# Shaping a nanobody against a GntR family regulator

The target, a GntR family transcriptional regulator from Pseudomonadota: MTGDARPIFRQIVDGIRKEIASGTLPTGSKLPSVRGLAMQLTINANTVAKAYNELTDLGLVESKKGLGLFVTQQQCTLSEEERTQKLEQATDDFINEIISLGFSHREIIEHVQGQLQTINKQDKER

The starting nanobody: EVQLVESGGGLVQAGESLRLSCAASGSSIAGLAAGWYRQPPGKQREGVAAITDFGLKIYAESVKGRFAISKANAKNTVYLQMNSLRPEDTAVYYCKVVKDSVHYWGQGTQVTVSS

The predicted pose of the binder on its target:
Amino acid sequence: MTGDARPIFRQIVDGIRKEIASGTLPTGSKLPSVRGLAMQLTINANTVAKAYNELTDLGLVESKKGLGLFVTQQQCTLSEEERTQKLEQATDDFINEIISLGFSHREIIEHVQGQLQTINKQDKER
Amino acid sequence: EVQLVESGGGLVQAGESLRLSCAASGSSIAGLAAGWYRQPPGKQREGVAAITDFGLKIYAESVKGRFAISKANAKNTVYLQMNSLRPEDTAVYYCKVVKDSVHYWGQGTQVTVSS
């Protein structure tokens, strides 16, 4: 929404997710340490740790002891049925969250298509 | 070893825009983290915007949606676009670059926003 005052940790999580999805951070890329990123951004290390914990819980990054934090393989190991169930659940959650906001069906579809096309376009340009 | 020189500050009226520039010399800033910080009169220095060595941008809540950080590697320059300026944005603005875990700061440029 306009005027989004999202916490800094949310900006970090969302930004890294986008960089991974676009391929700017490919599989195996090393991310700065918690302290290193906190230093780059001049923010509290706990904020970075919180963001990195969420990314780890999502399976997008993993810590390798003594080596640092790395982008994980982004391949799907789920069955087709499990993949479909996750897609349907995520779609239902999305619709439930936005249903009262007054967007037309067309506006919603165009917005989602635009976001997906942005991801595909970056992949082609790489 | 990295030298930073800020420019583009000045006196403006509320609602106007300014673009700050931070020209770097002594090293390329390609692939380096950078940021903008400000010190309002009588207050401690505070973070405004930052860009990581891999291109992630973050903003203080007070400036998100109004300010935009960017880095032009070909010009070895970091920018801060400041739109919809308010009197509370009045401060000395400092550029920072991080290289090899060392923080390099500019001398600062004054921004004054009158009502």

The site is mostly helical, taking in target residues from P7 to E19 and from R35 to L41, along with loop residues L25, L31, P32 and T42. The nanobody, numbered sequentially rather than by an antibody scheme, meets it with its three CDR loops and some framework.

All structures and outcomes here are computed predictions, untested by experiment. Each mutant is built from and compared with the template, the best design so far. Substitutions are always in the binder.

## The loops facing target M39 and Q40

What does D to Y at position 53 do? In CDR2, D53 rests against target Q40 and hydrogen bonds to it, through the backbone as well.

Result: Predicted binding is greatly reduced, and the model cannot place the binder reliably. A large aromatic ring probably fits poorly into this close polar contact.

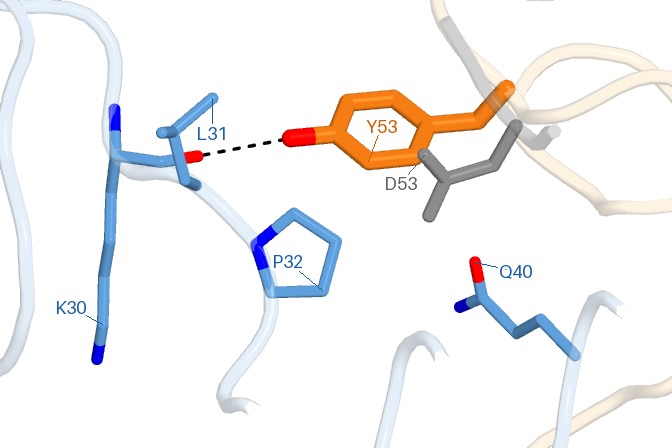
D to Y at position 53 near target P32 and Q40, with the old side chain gray, the new one orange and target residues blue. The close-ups each come from a single predicted structure, whose polar contacts are dashed; a bond that most other predictions lack is treated as absent in the text.

What about A to Q at position 33 with Y to W at position 59? A33, in CDR1, touches target Q40, while the backbone of Y59, in CDR2, hydrogen bonds to target Q11.

Result: The mutant comes out far behind in the prediction, with no dependable pose. Both side chains grow, so either could crowd the interface.

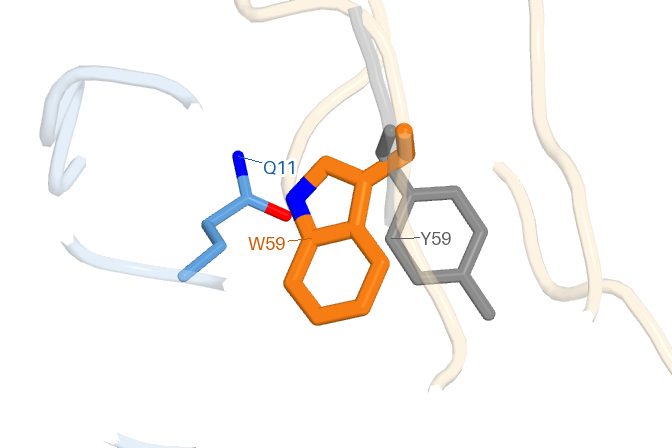
Y to W at position 59, overlaid on the template's pose beside target Q11.

How does CDR3 take S to R at position 101 and H to W at position 103? Both original residues lie against target M39.

Result: Predicted binding improves, and this becomes the template. Both new residues still touch M39, and W103 also hydrogen bonds to its backbone and reaches target T42. Elsewhere, binder K96 gains a hydrogen bond to the target Q40 backbone, and binder I58 meets target I12. Tryptophan's broad ring and NH donor plausibly suit this spot, though neither substitution is tested alone.

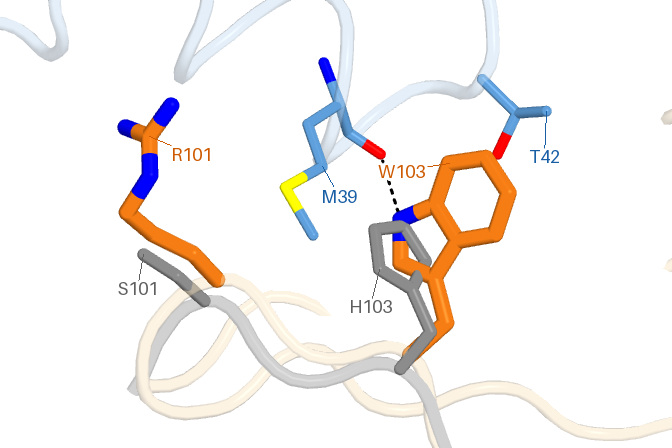
S to R at position 101 and H to W at position 103, with target M39 and T42.

## CDR2 and the hydrophobic surface

What happens with F to L at position 54? The F54 ring, in CDR2, sits among target I16, L25, L31 and P32.

Result: The model finds the mutant much less likely to bind and settles on no clear pose. Leucine is hydrophobic too, but probably cannot fill this patch as the flat ring does.

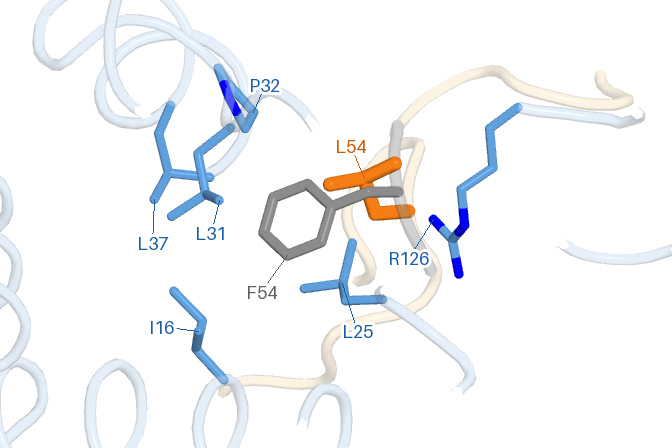
F to L at position 54, with target I16, L25, L31 and P32.

How about A to L at position 50? This CDR2 alanine only grazes target L41.

Result: A large predicted loss follows, without a trustworthy pose. A light contact need not mean spare room, and leucine may be too bulky.

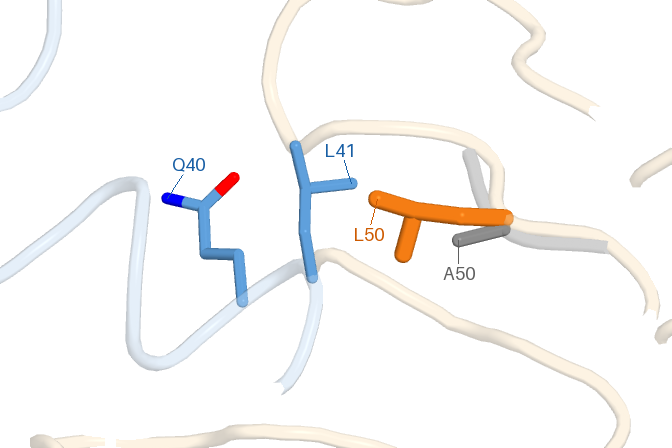
A to L at position 50, overlaid on the template's pose near target Q40 and L41.

What if D to Y at position 53 comes with W to L at position 103? D53 hydrogen bonds to target Q40, and W103 engages target M39 and T42.

Result: This pair falls far behind in the prediction. Y53 touches target P32 and Q40 without the hydrogen bonds, and L103 keeps only nonpolar contact with M39. Binder F54 also loses target I16 and L31. Losing polar anchors at both positions is a likely cause.

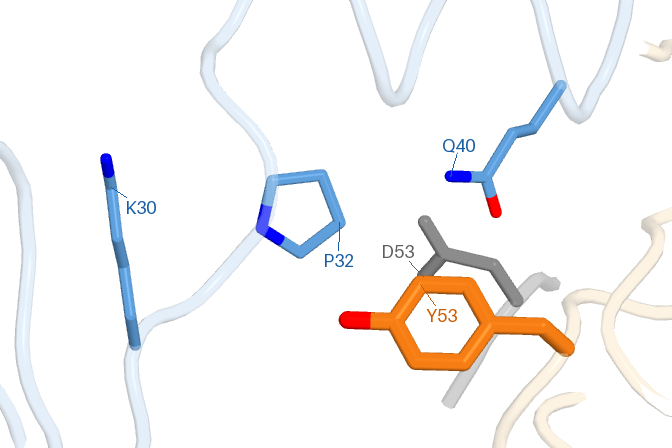
D to Y at position 53, with target K30, P32 and Q40.

What comes of G to T at position 55 with I to L at position 58? In CDR2, G55 brushes target E19, while I58 nestles against target I8, Q11, I12 and L41.

Result: Predicted binding is reduced. T55 still only brushes E19, and L58 loses I8. Isoleucine's shape may fit better, or the loop may need glycine's flexibility.

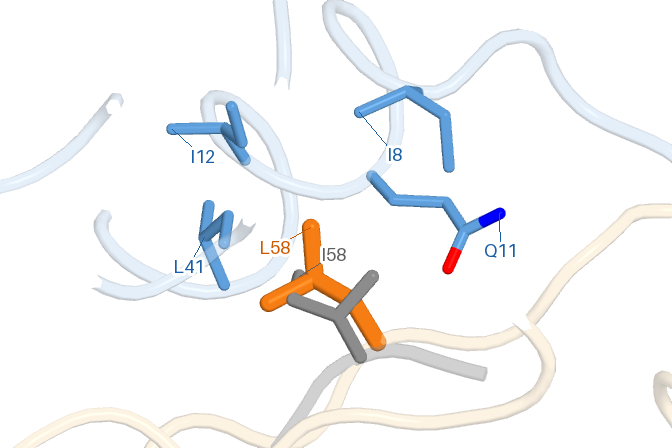
I to L at position 58, with target I8, Q11, I12 and L41.

## Around target Q40

What is the effect of A to V at position 34 with D to S at position 53? A34, in CDR1, has no consistent target contact, while D53 both presses on and hydrogen bonds to target Q40.

Result: The mutant comes out ahead in the prediction and is the new template. S53 keeps the hydrogen bonds without pressing on Q40, and binder L56 gains target E19. V34 still makes no steady contact. Serine may offer the same bonds with less bulk, but valine could contribute from within the fold.

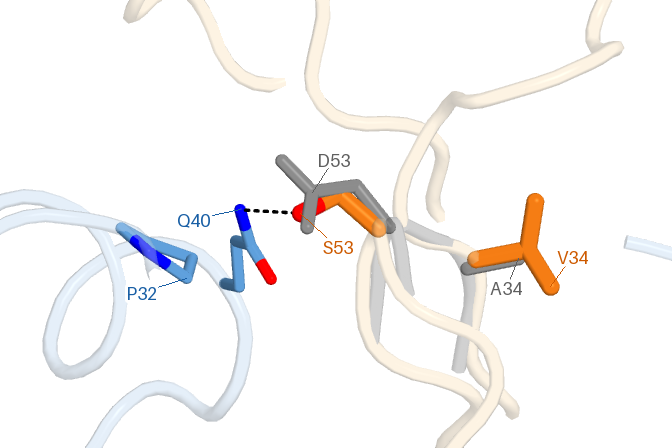
A to V at position 34 and D to S at position 53, with target P32 and Q40.

Where do S to Y at position 53 and R to D at position 101 lead? S53 hydrogen bonds to target Q40, and R101 leans on target M39.

Result: Predicted binding drops sharply, and the pose is uncertain. Tyrosine at 53 may be enough to explain it, leaving the effect of the charge reversal unknown.

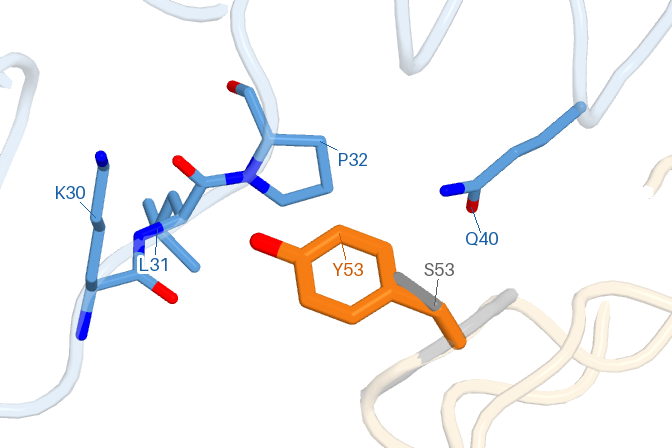
S to Y at position 53, overlaid on the template's pose near target P32 and Q40.

What does V to K at position 98 bring? V98, in CDR3, makes only glancing contact with target M39 and Q40.

Result: By the model, the mutant is far less likely to bind, and no firm pose emerges. A long, charged side chain may be hard to accommodate here.

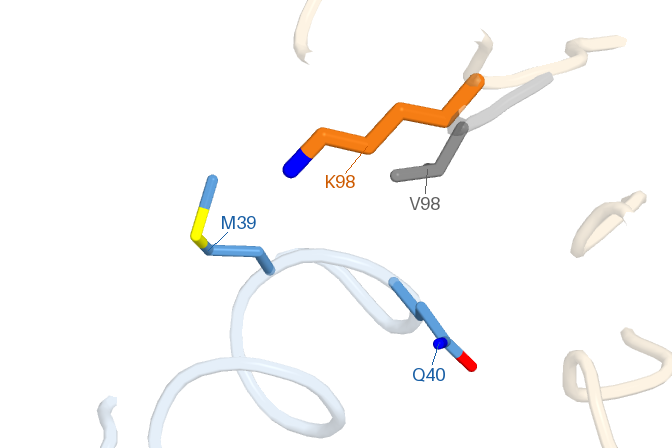
V to K at position 98, with target M39 and Q40.

Does S to T at position 53 matter? The serine's contacts are its hydrogen bonds to target Q40.

Result: It is a predicted loss. T53 keeps those bonds and presses on Q40, while binder F54 gains target L37 and binder L56 loses target E19. The added methyl may nudge the loop out of its preferred position.

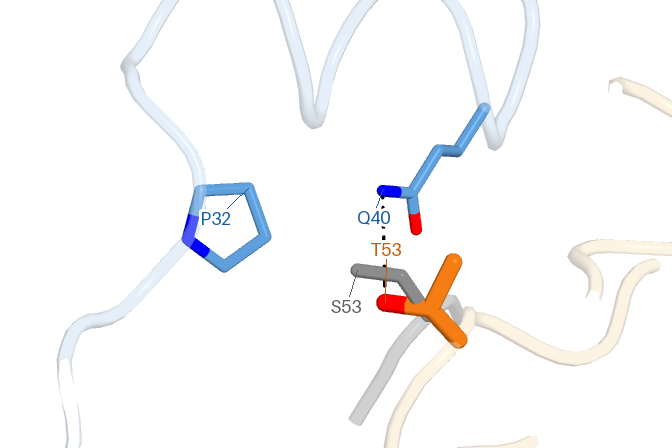
S to T at position 53, with target P32 and Q40.

And V to T at position 98? Here the valine just skims target M39 and Q40.

Result: A predicted gain makes this the template. T98 touches the same residues just as lightly, so contacts do not explain it. A polar group of valine's size may suit the edge of the interface.

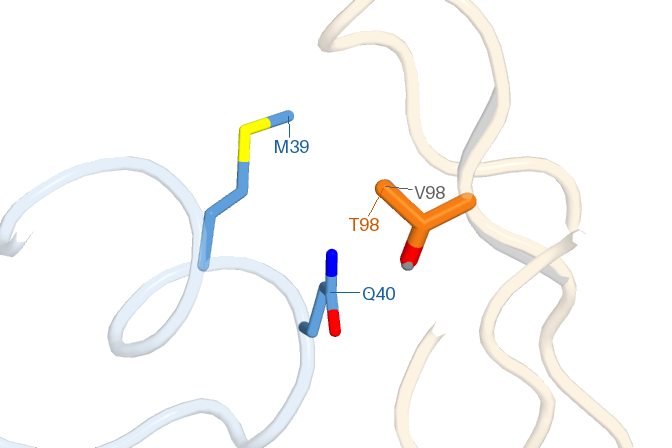
V to T at position 98, with target M39 and Q40.

## The aromatic contacts and their neighbors

How do F to M at position 54 and W to I at position 103 fare? F54 covers target I16, L25, L31 and P32, while W103 covers target M39 and T42.

Result: Predicted binding is much reduced. M54 keeps I16 and P32 and adds target L37, but loses L25 and L31. I103 touches only M39, without tryptophan's hydrogen bond to its backbone. Either missing ring could be responsible.

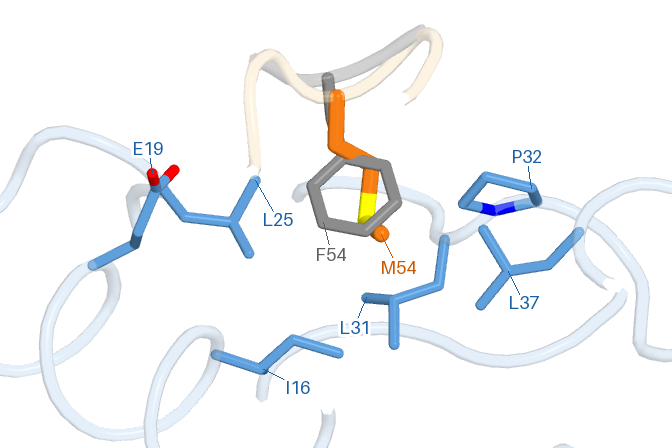
F to M at position 54, with target I16, L25, L31, P32 and L37.

What about S to A at position 53 with G to L at position 55? S53 hydrogen bonds to target Q40, and G55 lies at the fringe of target E19.

Result: The prediction puts this mutant far behind and offers no reliable pose. Alanine lacks serine's hydroxyl, and leucine may strain the loop. Their effects cannot be separated.

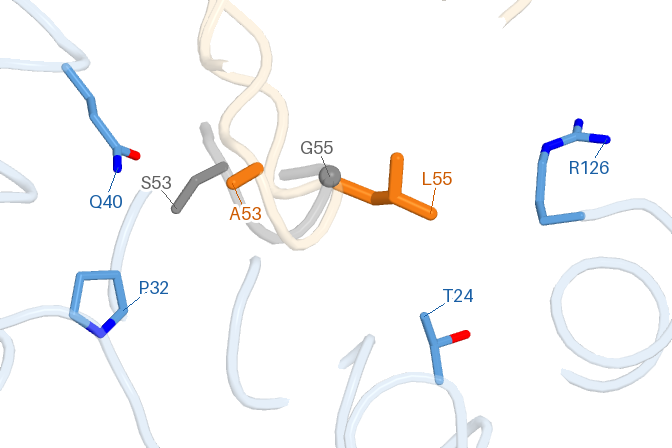
S to A at position 53 and G to L at position 55, with target T24, P32 and Q40.

What follows from A to Y at position 50? The alanine has only faint contact with target L41.

Result: The predicted loss is large. Y50 does settle against L41, but binder T52 loses its own contact there. As with leucine, extra bulk seems to disturb the fit.

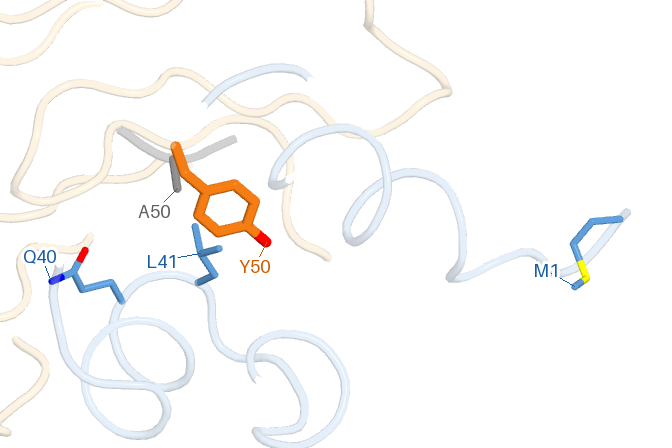
A to Y at position 50, with target Q40 and L41.

What do F to W at position 54 and Y to R at position 59 do? F54 fills the patch around target I16 and L31, and the Y59 backbone hydrogen bonds to target Q11.

Result: Binding is far less likely by the model, which gives no convincing pose. Tryptophan may overfill the patch, though arginine could also be responsible.

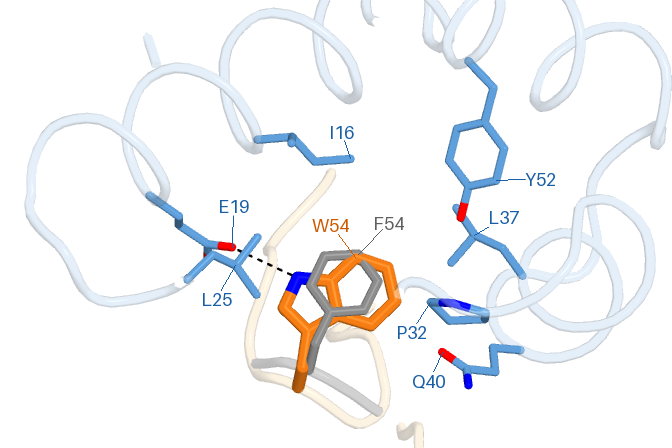
F to W at position 54, with target I16, L25, P32 and L37.

## The whole interface

The best design overall carries V34, S53, T98, R101 and W103. It comes out far ahead of the start in the prediction, with a moderately confident interface.

Its sequence: EVQLVESGGGLVQAGESLRLSCAASGSSIAGLAVGWYRQPPGKQREGVAAITSFGLKIYAESVKGRFAISKANAKNTVYLQMNSLRPEDTAVYYCKVTKDRVWYWGQGTQVTVSS

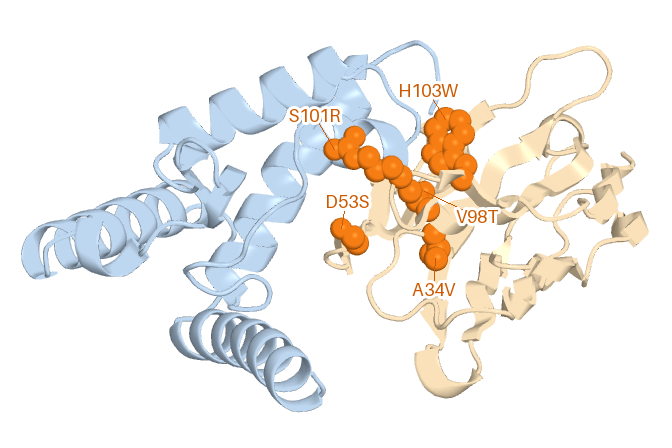
The final complex, with the target pale blue, the binder pale orange and side chains that differ from the start as orange spheres.

For this target, the predictions favor phenylalanine at binder position 54, against target I16, L25, L31 and P32, and isoleucine at 58, against target I8, Q11, I12 and L41. Position 53 suits a small hydrogen-bonding residue facing target Q40, with serine in the best design. Along target M39 to T42, they favor W103 paired with R101, although R101 sits near the like charge of target R35. Binder Y37 and K96, never varied, add hydrogen bonds to this stretch, and the Y59 backbone holds target Q11.

The predictions also favor keeping alanine at 50 and placing compact, polar threonine at 98. They argue against bulk at 50 or 53, lysine at 98 and leucine at 54. Replacing A33, G55, I58, Y59 or W103 also looks risky, though that evidence comes only from paired substitutions.